# Sixteen-residue sites and other details aside: a minibinder meets a phosphatase domain

The target was a phosphotyrosine protein phosphatase I domain-containing protein from the DPANN group.

Target sequence: MNKIKNILFVCKHNVFRSRIAEIFFNKFNKNENYIARSAGLIPGKNLVNSQVEVAKKLGLDLNGKPQPITLDLLRNTDLMVVVADDVPPKIFDNKKYGRTEYVWKITDDKTGSPEEIYNIIKKIEKKIKSFVESLK

Starting binder, 64 residues: EESIFLKLLKKGYTKKLLKEFKKLGKEYDKFVDENPDVDSDERQEEVFEKLAERLYKKLEKENQ

Predicted structure:
Amino acid sequence: MNKIKNILFVCKHNVFRSRIAEIFFNKFNKNENYIARSAGLIPGKNLVNSQVEVAKKLGLDLNGKPQPITLDLLRNTDLMVVVADDVPPKIFDNKKYGRTEYVWKITDDKTGSPEEIYNIIKKIEKKIKSFVESLK
Amino acid sequence: EESIFLKLLKKGYTKKLLKEFKKLGKEYDKFVDENPDVDSDERQEEVFEKLAERLYKKLEKENQ
């Protein structure tokens, strides 16, 4: 009986980057020993219309509720993946608490342009595909 | 030594803490947006930790 390992995808607000990562993980992952959640350092921010439209075009539903990083989430996390260039990972003390840490420096969209949003989503998709393949 | 972020989380998510933490988050976002040199993990950590320590001390005084 293998213990289920918990992955936590983290970005600043948990509306775009970490949410996209969680959705792609659930889509591509076939390793039943892992489950994923996502959270934000400062949860909640309005999505820009173009974020919603580009994601929908790619089959991604961004209507979930953002959640904060809580003690319960941290205590239950085995792997933390920071999907952001604006969240300082050291504040989580992952090494001290035995969490494996990954940091993907993904910039949030700045212009709201569909092309920029599309490129960010595709970067995250590529990272997730590699990440899933690396799981034992 | 436990980070100040974790110390704040141990106070629990009361309605008051959530409100104060959202204010901290807006201040952090504004600082990072207005200071493009805050682009390294170390610099971002310094800014966040100072704001979090200020909030932690404020909450400690109010609980006395």
């Amino acid at each position: 009986m293998n213990k289920i390992k918990n992955i936590l995808f983290v970005c600043k607000h948990n509306v775009f980057r970490s949410r996209i990562a969680e959705i792609f993980f659930n889509k591509f992952n076939k390793n039943e020993n892992y489950i994923a959640r996502s959270a934000g350092l400062i949860p909640g921010k309005n999505l820009v219309n173009s974020q919603v439209e580009v994601a929908k075009k790619l089959g991604l539903d961004l209507n979930g509720k953002p959640q904060p990083i809580t003690l319960d989430l941290l205590r239950n996390t085995d792997l933390m993946v920071v999907v952001a260039d604006d969240v300082p990972p050291k504040i989580f003390d992952n090494k001290k608490y035995g969490r494996t840490e990954y940091v993907w420096k993904i910039t949030d969209d700045k212009t709201g342009s569909p092309e920029e949003i599309y490129n960010i989503i595709k970067k995250i998709e590529k990272k997730i595909k590699s990440f899933v393949e690396s799981l034992k | 030594e436990e980070s100040i972020f974790l110390k704040l989380l141990k106070k629990g998510y009361t309605k008051k803490l959530l409100k104060e933490f959202k204010k901290l988050g807006k201040e952090y976002d504004k600082f990072v947006d207005e200071n493009p040199d805050v682009d390294s993990d170390e610099r971002q950590e310094e800014v966040f930790e100072k704001l979090a320590e200020r909030l932690y001390k404020k909450l400690e005084k109010e609980n006395q």

The site combined hydrophobic target residues (Leu41, Ile69, Leu71, Pro88, Ile91, Phe92) with charged ones (Lys12, Asp85, Asp86, Lys105). The binder met it with three helices and adjoining loops. All structures and outcomes here were computed, and experiments might show different effects.

## Swaps at Phe5, Leu9, Asp41 and Glu45

The first step put methionine in place of Phe5, tyrosine in place of Leu9, serine in place of Asp41 and tryptophan in place of Glu45. Phe5 had nestled among the target's Leu41, Ile69, Ile91 and Phe92. Leu9 had touched target Leu71, Asp41 had paired with target Lys105, and Glu45 had met target Lys90.

The variant was predicted to be a far weaker binder than the starting design. It could not be placed reliably, so no single swap could be blamed.

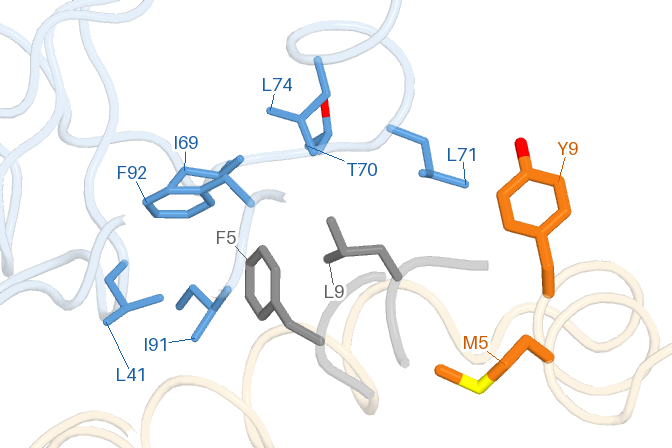
Methionine in place of Phe5 and tyrosine in place of Leu9, laid onto the earlier pose near target Leu41, Ile69, Leu71 and Ile91, with old side chains gray, new ones orange and target residues blue. Here and below, any dashes link polar atoms that lie close in one sampled model; only those that persist from model to model count as bonds in the text.

## Swaps at Glu1, Tyr13, Gly25 and Asp29

This step put aspartate in place of Glu1, leucine in place of both Tyr13 and Gly25, and threonine in place of Asp29. Glu1's backbone had hydrogen-bonded to target Lys96, Tyr13 had rested on target Pro68, Gly25 had grazed target Ile42, and Asp29 had formed a salt bridge with target Lys12.

The swaps reduced predicted binding. The pose shifted, with Leu25 reaching the target's Leu41, Ile42 and Pro88 while Leu13 found no lasting partner. Thr29 hydrogen-bonded to target Lys12 but could not pair charges. The new packing apparently failed to repay these losses.

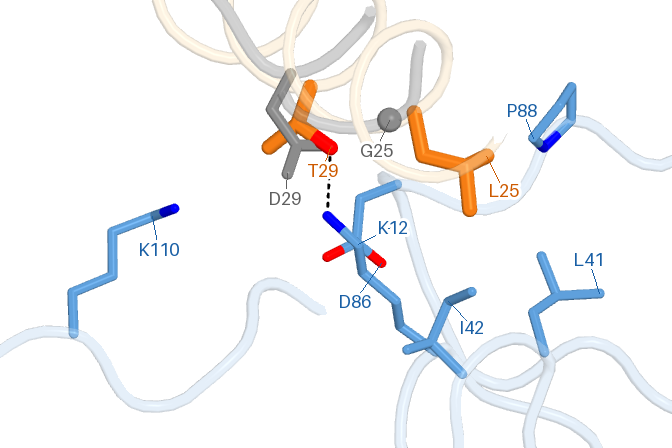
Leucine in place of Gly25 and threonine in place of Asp29 near target Lys12, Leu41, Ile42 and Asp86, with the old binder laid onto the new pose.

## Leucine in place of Gln44

Gln44, in the binder's third helix, had lain against the target's Asp86 and Pro88 and hydrogen-bonded to the backbone of target Asp85.

The predicted outcome with leucine was a gain of affinity, making this the best design so far. Leu44 gave up the hydrogen bond but kept both packing partners, and binder Tyr28 reached target Ile42. A nonpolar side chain probably suited the proline ring better than an amide had.

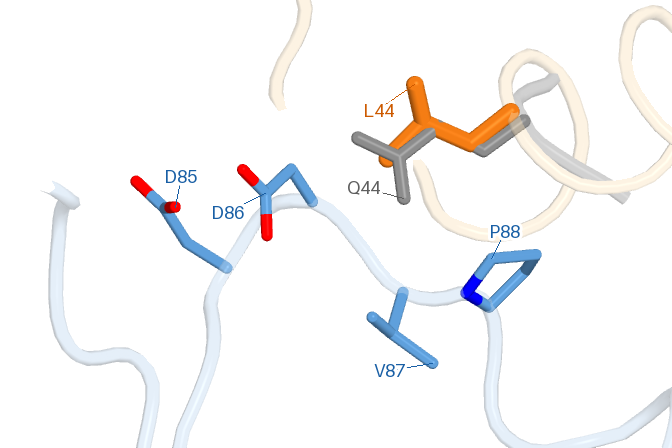
Leucine in place of Gln44 beside target Asp85, Asp86 and Pro88.

## Swaps at Phe5, Leu9, Asp41 and Leu44

Next came methionine in place of Phe5, phenylalanine in place of Leu9, glycine in place of Asp41 and valine in place of Leu44. The old residues had touched the target's cluster around Ile69, its Leu71, its Lys105 and its Pro88, respectively.

Predicted affinity fell sharply, and no dependable pose emerged. As in the first step, binder positions 5, 9 and 41 had changed together, which left their separate roles unresolved.

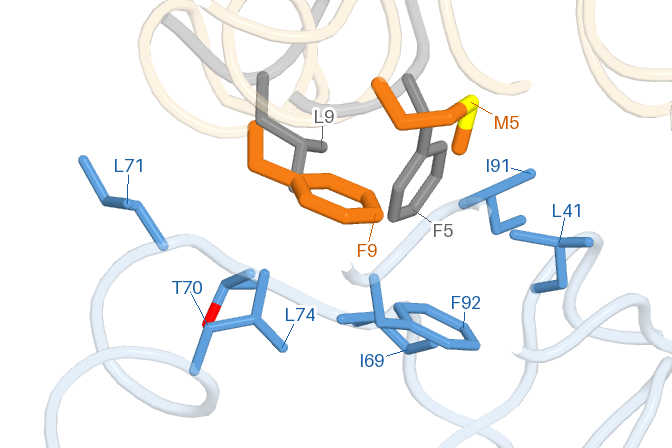
Phenylalanine in place of Leu9 and methionine in place of Phe5 near target Leu41, Ile69, Leu71 and Phe92.

## Tryptophan in place of Phe48

Phe48, in the third helix, had packed against the target's Leu41 and Ile91.

The tryptophan variant was modelled as a weaker binder than the best design so far. Trp48 kept both partners and added target Ile42, which binder Tyr28 then lost. The larger ring may simply have crowded a neighbor.

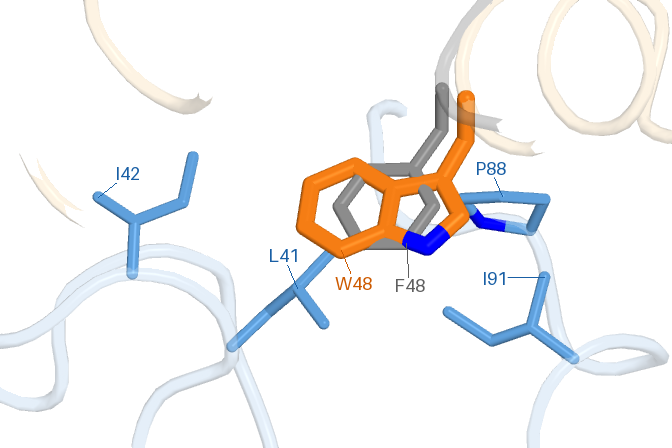
Tryptophan in place of Phe48 among target Leu41, Ile42 and Ile91.

## Tryptophan in place of Tyr28

Tyr28, in the second helix, had touched the target's Lys12 and Ile42 and hydrogen-bonded to the backbone of target Asp86.

The swap reduced computed binding. Trp28 kept the hydrogen bond but packed on target Pro88 instead. Binder Asp29 lost a hydrogen bond to target His13, and binder Leu44 left target Asp86, suggesting that the extra bulk disturbed the local fit.

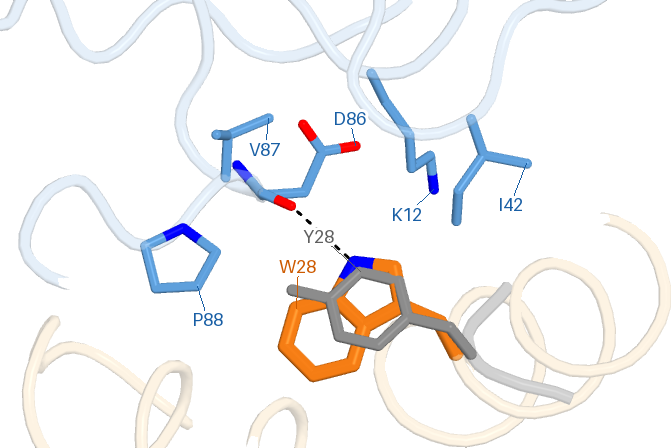
Tryptophan in place of Tyr28 near target Lys12, Ile42, Asp86 and Pro88.

## Arginine in place of Pro36

Pro36 sat in the loop between the binder's second and third helices, with no persistent target contact.

A gain of affinity was predicted, and the variant became the best design so far. Arg36 had no stable partner either. Elsewhere, binder Leu9 and Glu49 reached the target's Ile69 and Ile91, respectively, while binder Leu6 left target Tyr97. The contacts did not clearly explain the gain, though removing proline may have freed the loop.

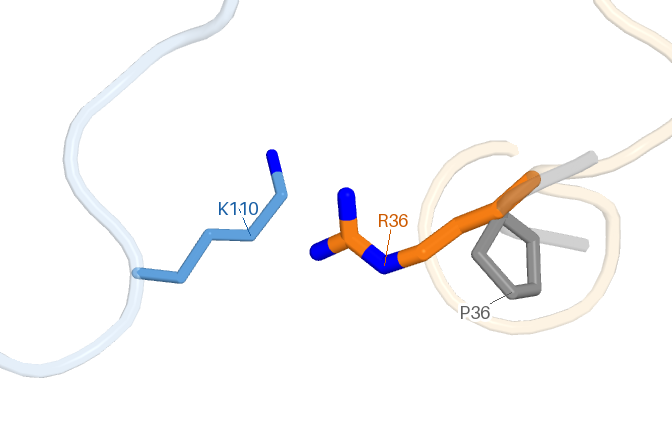
Arginine in place of Pro36, with target Lys110.

## Glutamate in place of Lys10

Lys10, in the first helix, had leaned on target Leu71.

With the charge reversed, predicted affinity decreased. Glu10 still touched that leucine, although binder Phe21 lost target Pro43. The contacts offered no clear cause.

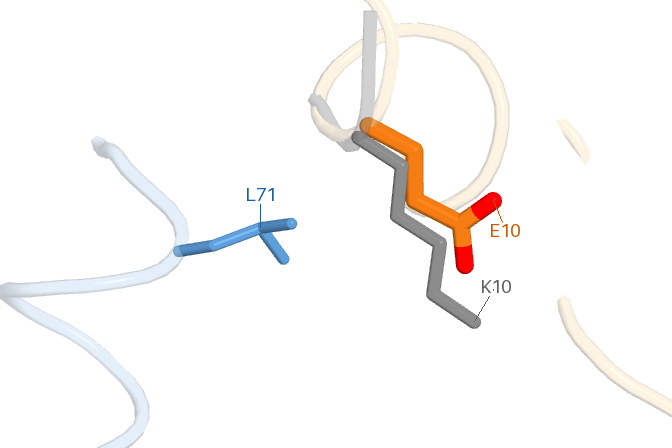
Glutamate in place of Lys10 beside target Leu71.

## Swaps at Leu9, Lys10, Phe21 and Arg36

This step put tryptophan in place of Leu9, leucine in place of both Lys10 and Phe21, and lysine in place of Arg36. Leu9 had touched the target's Ile69 and Leu71, Lys10 its Leu71, and Phe21 its Pro43, while Arg36 had lacked a regular partner.

The variant was expected to bind far more weakly, and its pose was uncertain. Every aromatic tried at binder position 9 had now accompanied such a result, hinting at limited room, though none was tested alone.

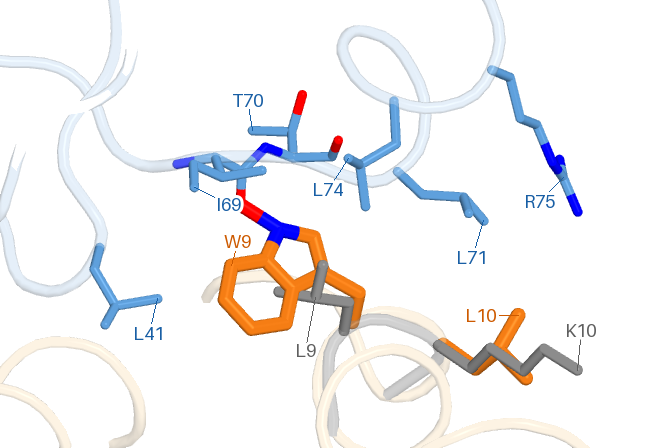
Tryptophan in place of Leu9 and leucine in place of Lys10 near target Ile69, Leu71 and Leu74.

## Swaps at Ser3, Val32, Asp39 and Glu45

Here threonine went in place of both Ser3 and Val32, leucine in place of Asp39, and tyrosine in place of Glu45. Ser3 had contacted the target's Ile91 and Asp93, Val32 its Asp86, and Glu45 its Pro88 and Lys90. Asp39 had made no sustained contact.

The swaps improved predicted binding, and all four were carried forward. Thr3 kept a hydrogen bond to the backbone of target Ile91, and Thr32 added one to target Lys12. Leu39 covered the target's Asp85 and Asp86, Tyr45 lay on its Lys90 and Ile91, and Arg36 bonded to the backbone of its Asp108. Broader packing and one less negative charge near the target's aspartates may both have helped, but no swap could be credited alone.

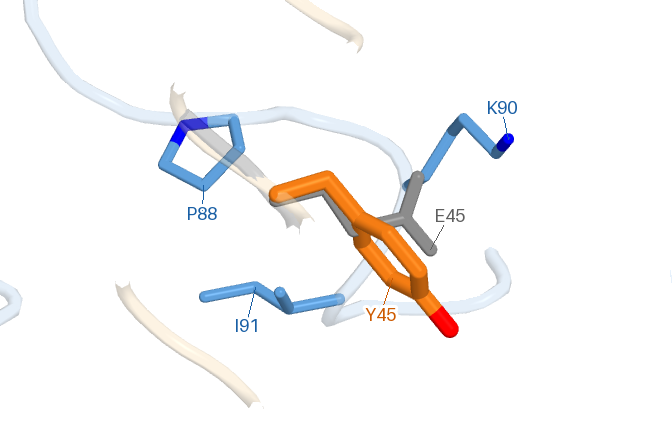
Tyrosine in place of Glu45 beside target Pro88, Lys90 and Ile91.

## Tyrosine in place of Phe21

Phe21, in the second helix, had rested on target Pro43.

The predicted outcome was essentially no change in affinity, so phenylalanine stayed. Tyr21 kept the proline contact and hydrogen-bonded to the backbone of target Leu41. That bond may only have repaid the cost of stripping water from the hydroxyl.

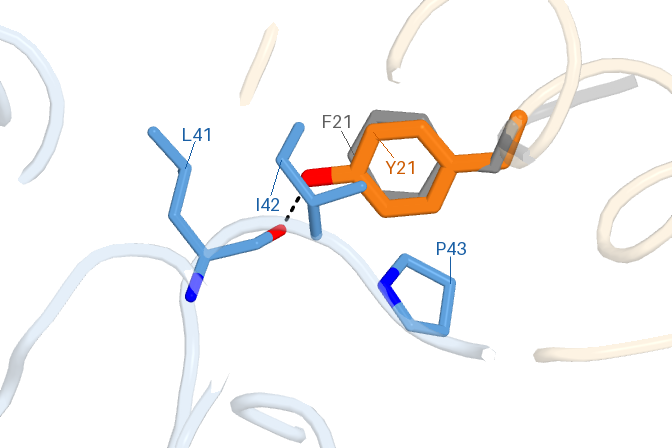
Tyrosine in place of Phe21 near target Leu41, Ile42 and Pro43.

## Serine in place of Glu1

Glu1, at the binder's tip, had only brushed target Asp93.

Computed affinity held, and the swap was not kept. Ser1 settled on no partner, consistent with a terminus that contributed little.

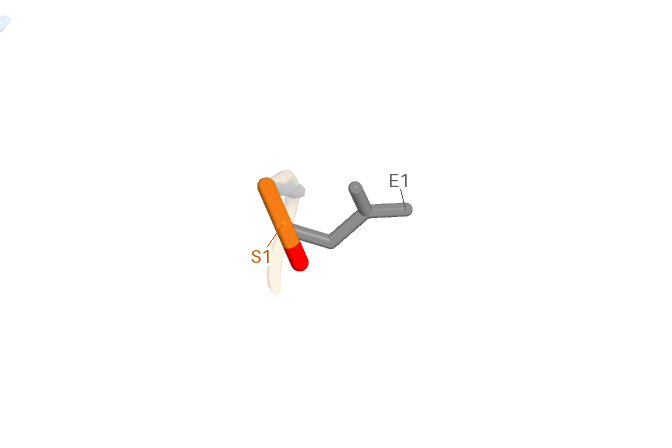
Serine in place of Glu1, with no target residue close enough to draw.

## Swaps at Glu1, Thr3, Thr32 and Leu44

This step put histidine in place of Glu1, lysine in place of Thr3, and asparagine in place of both Thr32 and Leu44. Glu1 had skimmed the target's Asp93, Thr3 had bonded to its Ile91, Thr32 to its Lys12, and Leu44 had covered its Asp86 and Pro88.

The variant was predicted to be much the weaker binder. Lys3 moved to target Asp93, and the other new residues scarcely reached the target. Losing two hydrogen bonds together with the leucine's packing was a plausible cause.

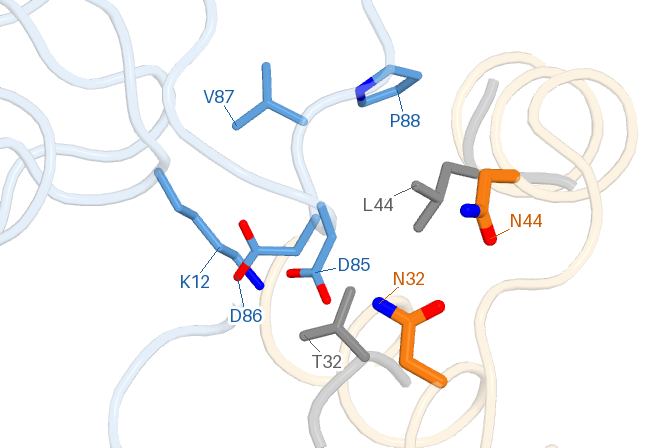
Asparagine in place of Leu44 and Thr32 near target Lys12, Asp86 and Pro88.

## Swaps at Tyr13, Asp29, Arg36 and Leu44

Lysine went in place of Tyr13, glutamate in place of Asp29, alanine in place of Arg36 and tyrosine in place of Leu44. Tyr13 had gripped the target's Pro68, Ile69 and Thr70. Asp29 had engaged its Lys12 and His13, Arg36 its Asp108 and Lys110, and Leu44 its Asp86 and Pro88.

The swaps greatly reduced modelled binding. Lys13 hardly met target Thr70, Ala36 lost contact, and Tyr44 retained only target Pro88. Glu29 redirected its salt bridge to target Lys45. The damage was probably shared among several positions.

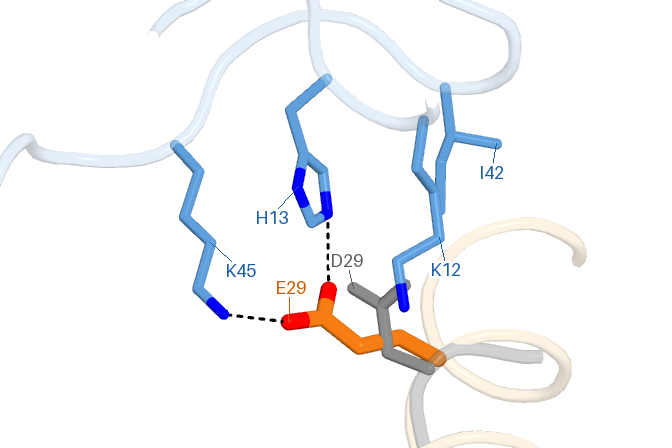
Glutamate in place of Asp29 near target Lys12, His13 and Lys45.

## Methionine in place of Glu49

Glu49, in the third helix, had touched target Ile91.

No real change in affinity was predicted, and glutamate stayed. Met49 did not hold that contact despite being more hydrophobic, and gains and losses elsewhere seemed to cancel.

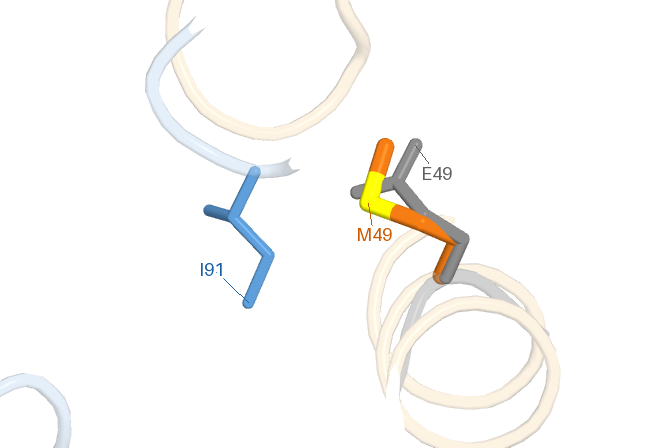
Methionine in place of Glu49 near target Ile91.

## Aspartate in place of Leu9

Leu9, in the first helix, had packed against target Ile69.

Predicted affinity dropped steeply. Asp9 found no firm contact, and binder Tyr13 lost its hold on the target's Pro68, Ile69 and Thr70. A short, charged side chain was probably ill suited to this hydrophobic patch.

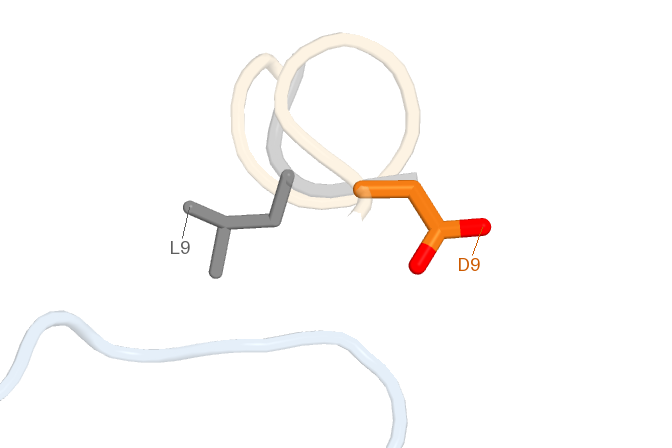
Aspartate in place of Leu9, with the old binder laid onto the new pose and no target residue close enough to draw.

## What the predictions favored

The best design overall carried Thr3, Thr32, Arg36, Leu39, Leu44 and Tyr45. It had a confidently modelled interface and was predicted to bind far better than the start.

Final sequence: EETIFLKLLKKGYTKKLLKEFKKLGKEYDKFTDENRDVLSDERLYEVFEKLAERLYKKLEKENQ

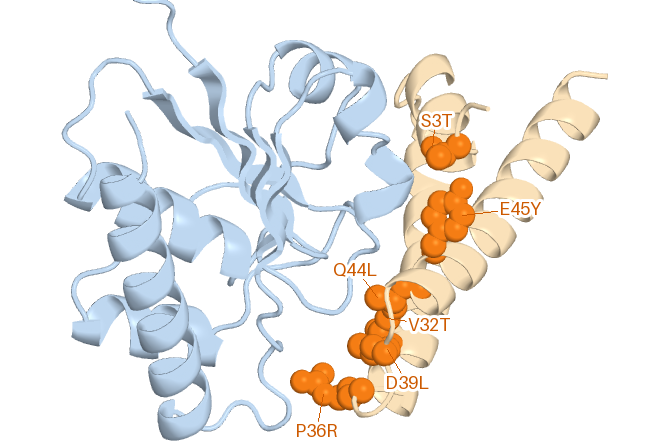
The final complex, with the target pale blue, the binder pale orange and side chains that differ from the start as orange spheres.

The predictions favored well-fitted hydrophobic side chains: leucine at binder position 9 against target Ile69, leucine at 44 over target Pro88, and phenylalanine at 48 against the target's Leu41 and Ile91. Tyrosine was preferred at 28, by target Asp86, and arginine over proline at 36. The binder's Phe5, Tyr13, Asp29 and Asp41 supplied further packing and salt bridges, while Thr3, Thr32, Leu39 and Tyr45 added polar and nonpolar contacts, but all of these were tested only in groups.

Binder positions 1, 21 and 49 tolerated the single swaps tried there. The predictions argued against aspartate at 9, glutamate at 10, tryptophan at 28 or 48 and, less certainly, an aromatic ring at 9.